Designing a minibinder against a DUF5615 protein

A phenylalanine sits at the centre of this site, on a strand dotted with glutamates and flanked by a helix. It belongs to the target, a DUF5615 domain-containing protein from the DPANN group.

Target sequence: MSPSEFLLDENIPKSVKQFIESAGFKVKYMPKGVMNSKAASLARETASVFVSRDSDFLNTSRFPPKQFSGMIIFAIHPPKPEKLVRTLSLFLSEVNEFEGRLFVIGEEGFEIIEG

Starting binder, 77 residues: DPHLLRIVFFFGQPGLMPVRFSRRGRRYALTIALPTERSAAASIRRTLRRFPLSRRLRRRVERIAVAQARARVRAAQ

In silico complex, binder last:
Amino acid sequence: MSPSEFLLDENIPKSVKQFIESAGFKVKYMPKGVMNSKAASLARETASVFVSRDSDFLNTSRFPPKQFSGMIIFAIHPPKPEKLVRTLSLFLSEVNEFEGRLFVIGEEGFEIIEG
Amino acid sequence: DPHLLRIVFFFGQPGLMPVRFSRRGRRYALTIALPTERSAAASIRRTLRRFPLSRRLRRRVERIAVAQARARVRAAQ
């Protein structure tokens, strides 16, 4: 059902973290300076929903969605913090199952990718 | 990866749910009428039966779309 914890990539604004907390979820930042492969490993090990802006995570051969407890990637340019919070709020009002799926959040909607 | 199912939903349309999905280079677009949470599954099944989809693809899209439709109807209440 709902995830127990969100894990945010380093470059996700603090207002996004604050929103997730206010919505009643546990959330932490990834350690600073970790490479994408280590970030992915940490997200898998902790069974966290991983949140990032890095399009590298859209490479499903390198980061198979089935190996994660959910991945949410913002594809919003420019990534203004208020836009990220607004779209995440809309997304979370309509999505409550994350396991094994990659979600790409844009300005007008979102894409679900599964295999 | 051509085997991945990709489904796009749009924000801000509680009574109608436009959906686009693709797999293996084929693309589909439909709009689903969402009168109630209880009728969402029937509406989606009816709409998807209009397309020449494989049984496996139909079931995968239906599962995801039904869950999404019910969430959207609940959010509008």

Every structure and outcome here is a computed view of the interface, and none is a laboratory measurement.

At the start, the binder's first strand and the loop after it form backbone hydrogen bonds with target Glu108, Phe110, Ile112 and Glu114. The binder's second helix reaches target Glu94, Phe110 and Glu114. Substituted residues are always the binder's, and a substitution is carried forward only where stated.

Trial 1 makes Val8Phe in the binder's first strand, where valine rests against target Glu111. The variant is predicted to bind about as strongly as the starting design. The ring also reaches target Gly109 and Phe110, but this wider contact brings no clear gain alone.

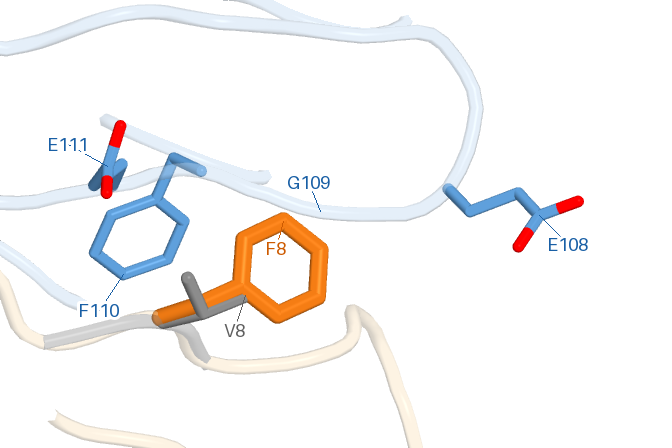
Val8Phe near target Glu108 to Glu111, with the old side chain gray, the new one orange and target residues blue. In every panel, a dashed line is a polar contact in that particular model; the discussion ignores those that don't recur across predictions.

Trial 2 makes Phe11Gln in the following loop, where the ring touches target Thr87, Leu90, Phe91 and Glu107 through Phe110. The model predicts that the interface keeps about the same strength. Glutamine contacts only target Glu108, retaining the backbone hydrogen bond there, so the ring's broad contact appears dispensable.

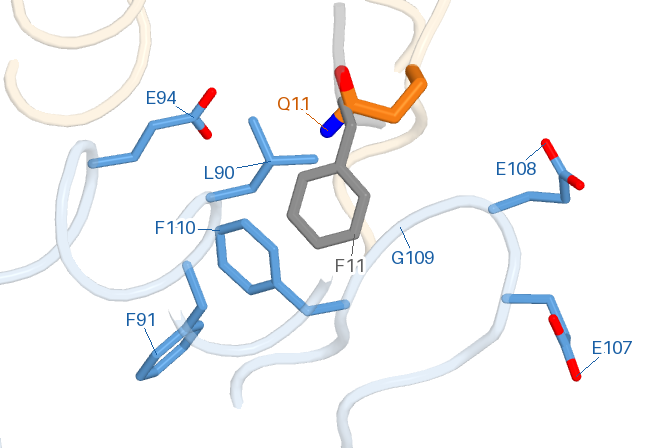
Phe11Gln with target Leu90, Phe91, Glu94 and Glu107 to Phe110.

Trial 3 combines Val8Phe and Phe11Gln, replacing the valine beside target Glu111 and the ring beside target Leu90 and Phe91. With both in place, the target is predicted to be engaged better, and this becomes the best design so far. Phe8 lies along target Glu108 through Glu111, while Gln11 hydrogen-bonds to the backbone of target Leu90 and touches Glu94, Gly109 and Phe110. Neither substitution helps alone, so they may let the strand and loop settle together.

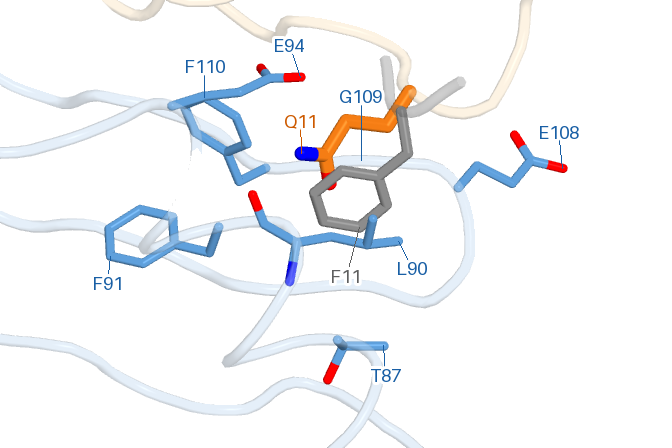
Phe11Gln among target residues including Leu90, Glu94, Glu108 and Phe110.

Trial 4 pairs Leu4Lys with Phe9Ala. Leu4 touches target Thr60, Ile113 and Glu114, and Phe9 lies against target Phe110 and Ile112. The predicted effect on binding is strongly detrimental. The binder can no longer be placed reliably. Removing two hydrophobic side chains is a plausible cause, though their shares cannot be separated.

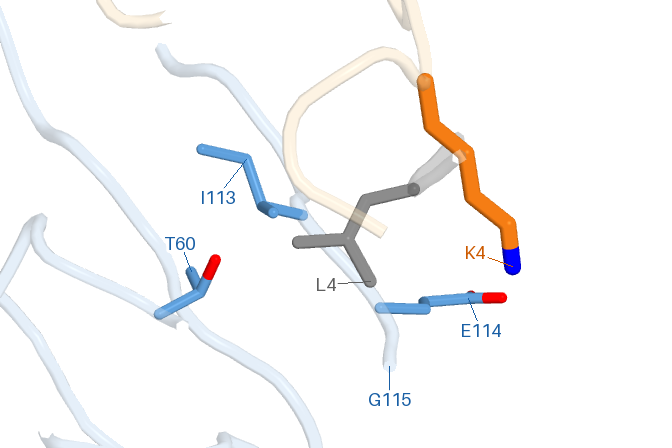
Leu4Lys near target Thr60, Ile113, Glu114 and Gly115.

Trial 5 makes Phe9Val and Arg72Lys, changing the ring against target Phe110 and Ile112 and the arginine that forms a salt bridge with target Glu94. The modeled complex suggests much looser binding. Val9 keeps its backbone hydrogen bond and contact with target Phe110 but misses Ile112, and Lys72 only grazes Glu94. Either shorter side chain could be responsible.

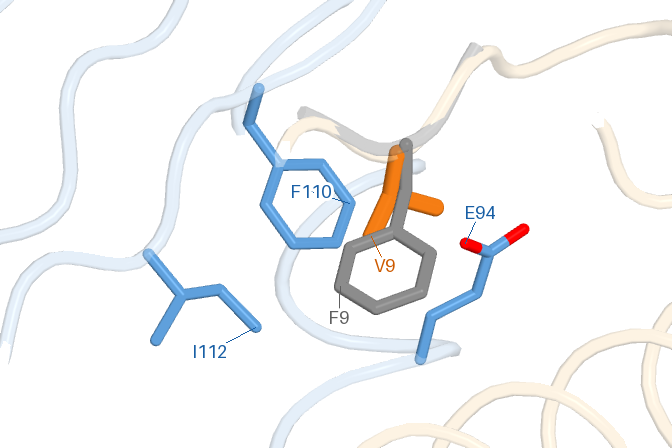
Phe9Val with target Glu94, Phe110 and Ile112.

Trial 6 makes Val66Leu in the second helix, at a position without lasting target contact. The variant is predicted to bind less strongly. Leucine also stays clear of the target, yet binder Gln11 loses its contacts with target Leu90 and Glu94. Altered packing within the binder might transmit the effect.

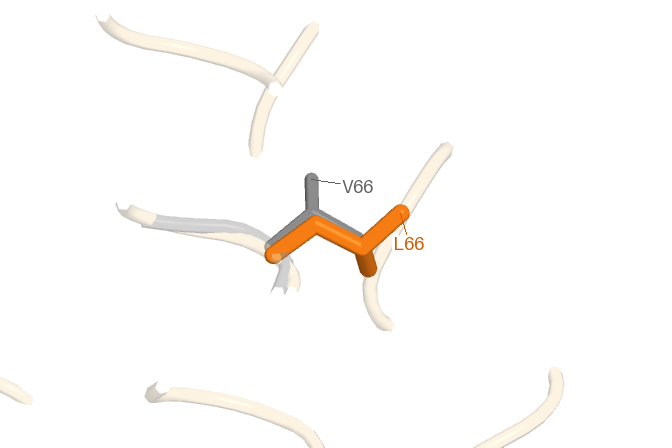
Val66Leu, with no target residue near enough to draw.

Trial 7 makes Gln11Met, replacing the glutamine that hydrogen-bonds to the backbone of target Leu90 and touches Glu94. The model predicts that this weakens the interface. Methionine meets target Leu90, Phe91, Gly109 and Phe110, but the Leu90 hydrogen bond and Glu94 contact disappear. With binder Phe8 present, the predictions put glutamine ahead of both methionine and phenylalanine, suggesting that a polar tip suits this spot.

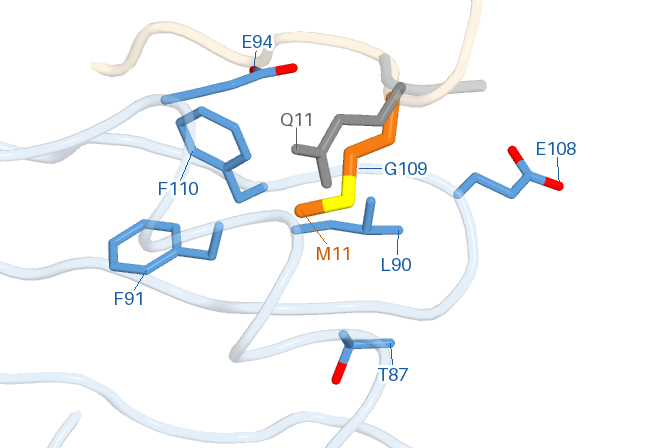
Gln11Met among target residues including Leu90, Phe91, Glu94 and Phe110.

Trial 8 combines Leu4Phe, Gln11Val, Arg60Tyr and Gln68Tyr. On the target, Leu4 touches Thr60 and Ile113, while the other three hydrogen-bond to Leu90, Glu114 and Glu94, respectively. With these in place, predicted engagement is far worse than for the best design so far. No dependable arrangement emerges. Added bulk and lost hydrogen bonds may both contribute.

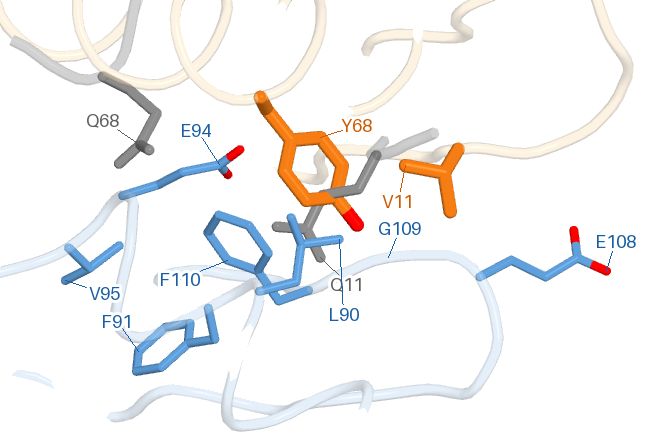
Gln11Val and Gln68Tyr with target residues including Leu90, Glu94 and Phe110.

Trial 9 makes Asp1Tyr and Phe9Val. Asp1 only brushes target Thr60, whereas Phe9 sits against target Phe110 and Ile112. The computed effect on binding is strongly unfavorable. Tyr1 gains contact with target Thr60 and Ile113, but Val9 again misses Ile112, and binder Gln68 loses a hydrogen bond to target Glu94. Phe9Val is the likelier cause, since trial 5 shares it, although neither trial isolates it.

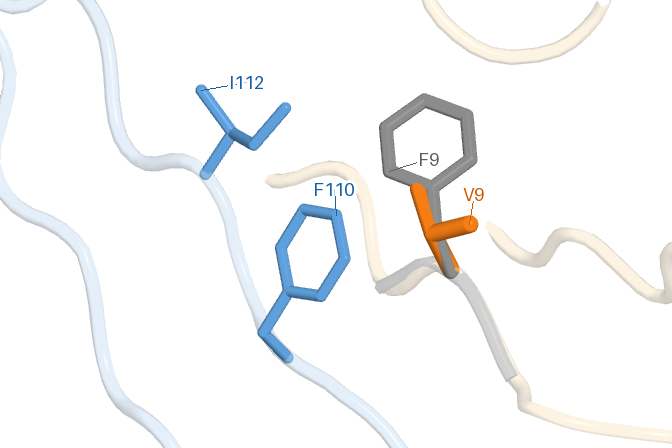
Phe9Val beside target Phe110 and Ile112.

Trial 10 makes Pro35Gly in a loop with no persistent target contact. The modeled complex suggests tighter binding, and the substitution joins the best design so far. Glycine makes no steady contact either, and binder Gln11 lets go of target Leu90 and Glu94. The contacts do not explain the gain, though a more flexible loop might ease the fold.

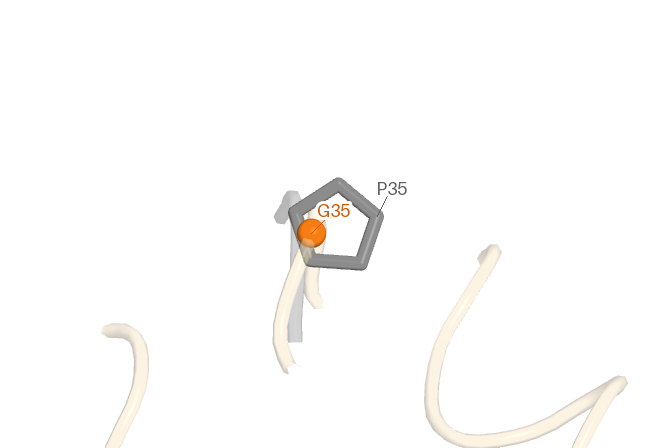
Pro35Gly, with no target residue within drawing range.

Trial 11 makes Phe9Arg, at the ring that meets target Phe110 and Ile112. The variant is expected to bind far less strongly. The model finds no convincing placement for it. This trial isolates position 9, and the likely reason is that a charged side chain suits those hydrophobic neighbours poorly.

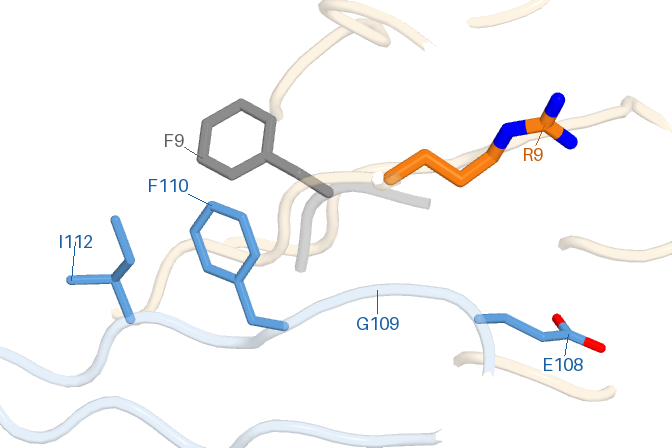
Phe9Arg with target Glu108, Gly109, Phe110 and Ile112.

Trial 12 makes Ala75Arg near the end of the second helix, where alanine has no steady partner on the target. The model predicts that interface strength is about unchanged. Arginine just skims target Ser93, and binder Gln11 regains contact with target Leu90, apparently too little to matter.

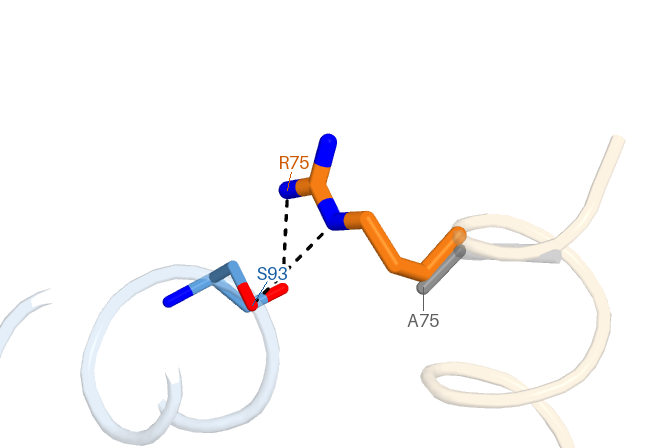
Ala75Arg near target Ser93.

Trial 13 combines Leu4Pro, Leu5Phe, Phe8Arg and Gln68Ala. On the target, Leu4 touches Thr60, Ile113 and Glu114, Leu5 pairs with the Glu114 backbone, Phe8 covers Glu108 through Glu111, and Gln68 meets Glu94 and Phe110. With these in place, the target is predicted to be engaged far worse. Pro4 retains only Ile113, Arg8 only Glu111, and Ala68 scarcely reaches Glu94, while Phe5 keeps the backbone pairing. Several losses probably add up.

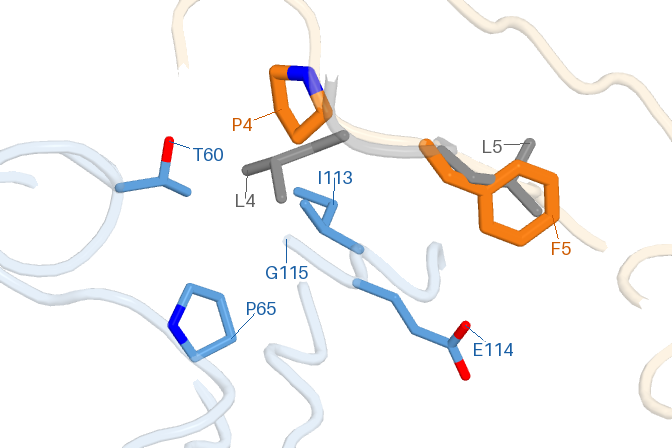
Leu4Pro and Leu5Phe near target Thr60, Pro65 and Ile113 to Gly115.

Trial 14 makes Arg24Ala at a loop position lacking regular target contact. The predicted effect on binding is neutral. Alanine likewise stays off the target. Binder Ile64 gains contact with target Arg101, while binder Arg6 loses its salt bridge to target Glu111, changes that may be minor or may cancel.

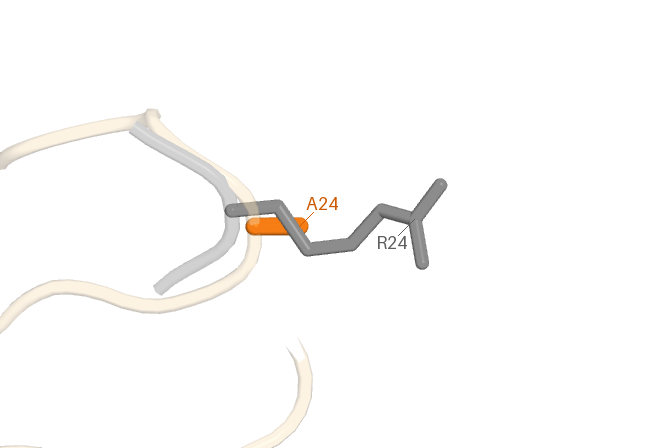
Arg24Ala, with no target residue close enough to show.

Trial 15 makes Phe8Val and Ser54Thr. Phe8 spans target Glu108 through Glu111, and Ser54 is a loop residue with no stable target contact. The modeled complex suggests looser binding. Val8 touches only Glu111, and Thr54 finds no partner. The smaller footprint at position 8 is the likely cause, consistent with trials 2 and 3, though Ser54Thr may contribute.

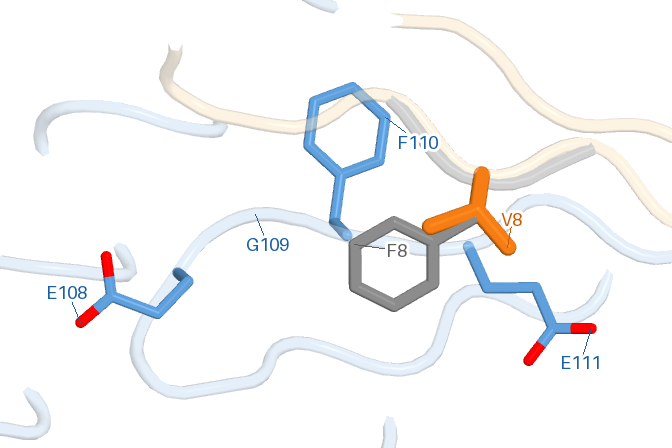
Phe8Val alongside target Glu108 to Glu111.

Trial 16 makes Arg72Tyr, replacing the arginine that lies against target Glu94 and forms a salt bridge with it. The variant is predicted to bind much less strongly. Its position on the target is too uncertain to read contacts. The likely reason is that tyrosine cannot supply the positive charge, and its rigid ring may also fit poorly.

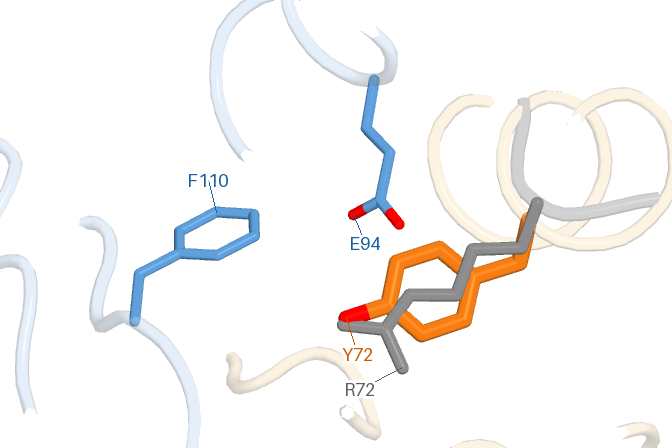
Arg72Tyr, laid onto the earlier design's pose, with target Glu94 and Phe110.

Trial 17 makes Leu5Asn and Arg6Glu. Leu5 pairs with the backbone of target Glu114, while Arg6 forms a salt bridge with target Glu111 and touches Ile113. The model predicts that the pair greatly weakens the interface, and it yields no trustworthy complex. Glu6 may repel Glu111, and asparagine may destabilize the binder's strand.

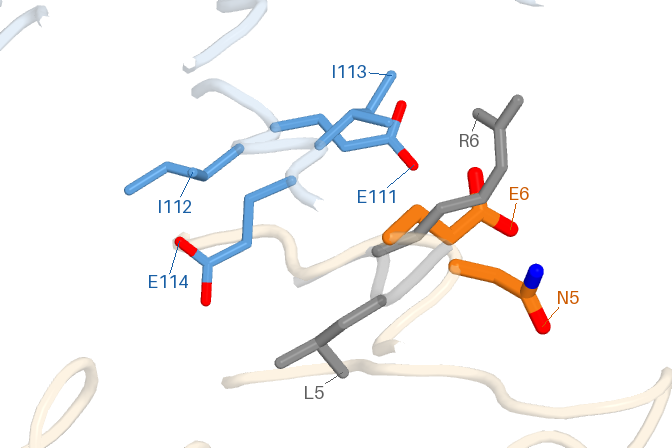
Arg6Glu and Leu5Asn, laid onto the earlier design's pose, with target Glu111 to Glu114.

Trial 18 combines Ile7Leu, Arg24Ala, Gln68Val and Ala75Arg. Ile7 pairs with the backbone of target Ile112, Gln68 hydrogen-bonds to target Glu94 and touches Phe110, and the others have no steady contact. With these in place, the target is predicted to be engaged better, and all four are carried forward. Leu7 keeps the pairing, and Val68 keeps only the Phe110 contact. Arg75 now touches target Leu90, hydrogen-bonds to Ser93 and forms a salt bridge with Glu94. Valine may free Glu94 for the arginine, which is neutral alone, but no single substitution can be credited.

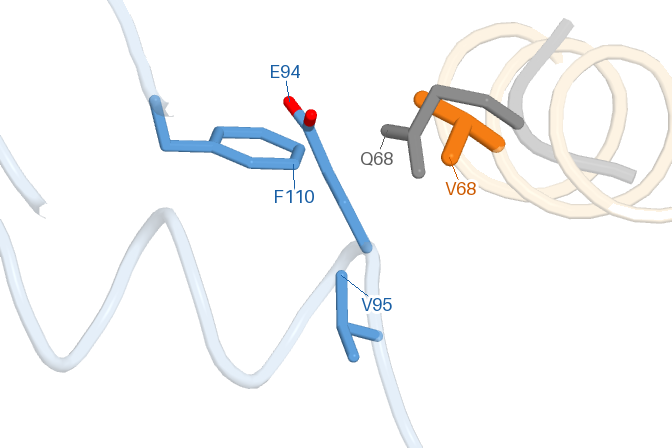
Gln68Val with target Glu94, Val95 and Phe110.

Trial 19 makes Arg6Trp and Ile64Val. Arg6 pairs its charge with target Glu111 and touches Ile113, and Ile64 leans on target Arg101. The predicted effect on binding is strongly detrimental. The binder shifts: Trp6 pairs with the backbone of target Ile112, binder Leu5 loses its pairing with target Glu114, and Val64 makes only glancing contacts. The bulky ring may push the strand out of register, though it is not tested alone.

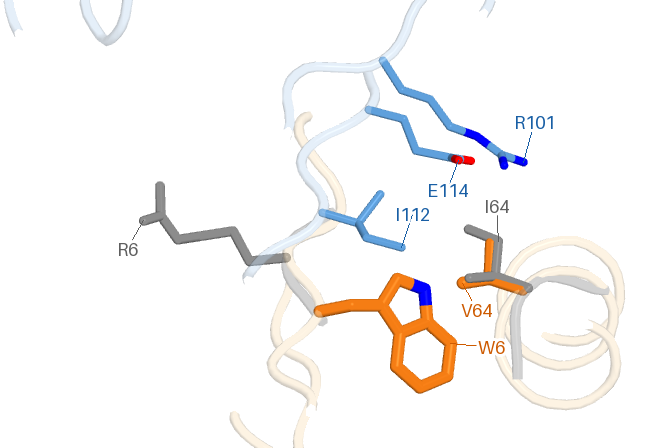
Arg6Trp and Ile64Val, with the old binder laid onto the new pose, near target Arg101, Ile112 and Glu114.

The best design overall comes from trial 18 and carries Ile7Leu, Val8Phe, Phe11Gln, Arg24Ala, Pro35Gly, Gln68Val and Ala75Arg. It is predicted to bind far better than the start, with a confidently modeled interface.

Final sequence: DPHLLRLFFFQGQPGLMPVRFSRAGRRYALTIALGTERSAAASIRRTLRRFPLSRRLRRRVERIAVAVARARVRRAQ

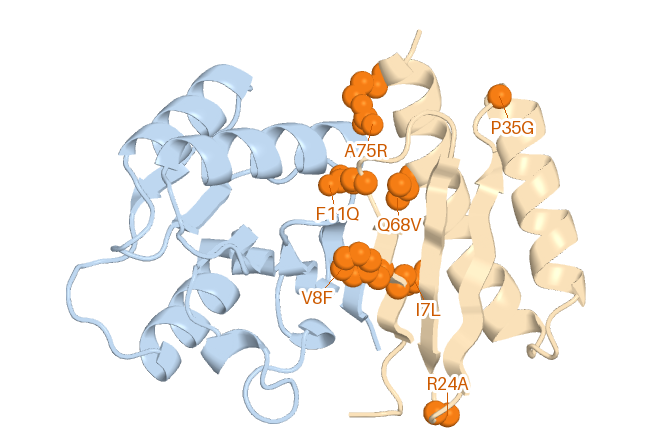
The final complex, with the target pale blue, the binder pale orange and side chains that differ from the start as orange spheres.

The predictions favor a binder whose positions 5, 7, 9 and 11 form backbone hydrogen bonds with target Glu114, Ile112, Phe110 and Glu108. Along that stretch they prefer phenylalanine at 9, reaching both Phe110 and Ile112 of the target, and phenylalanine at 8 together with glutamine at 11. Leucine at 4 near target Ile113 and arginine at 6 opposite target Glu111 also appear useful, although neither is changed alone.

On the second helix, the predictions favor arginine at 72 against target Glu94. Valine at 68 and arginine at 75 are supported only as part of a combination. Away from the interface, glycine at 35 is preferred to proline, and valine at 66 to leucine. The changes to avoid, by these predictions, are a small or charged residue at 9, tyrosine at 72 and, less certainly, an acidic or bulky aromatic residue at 6.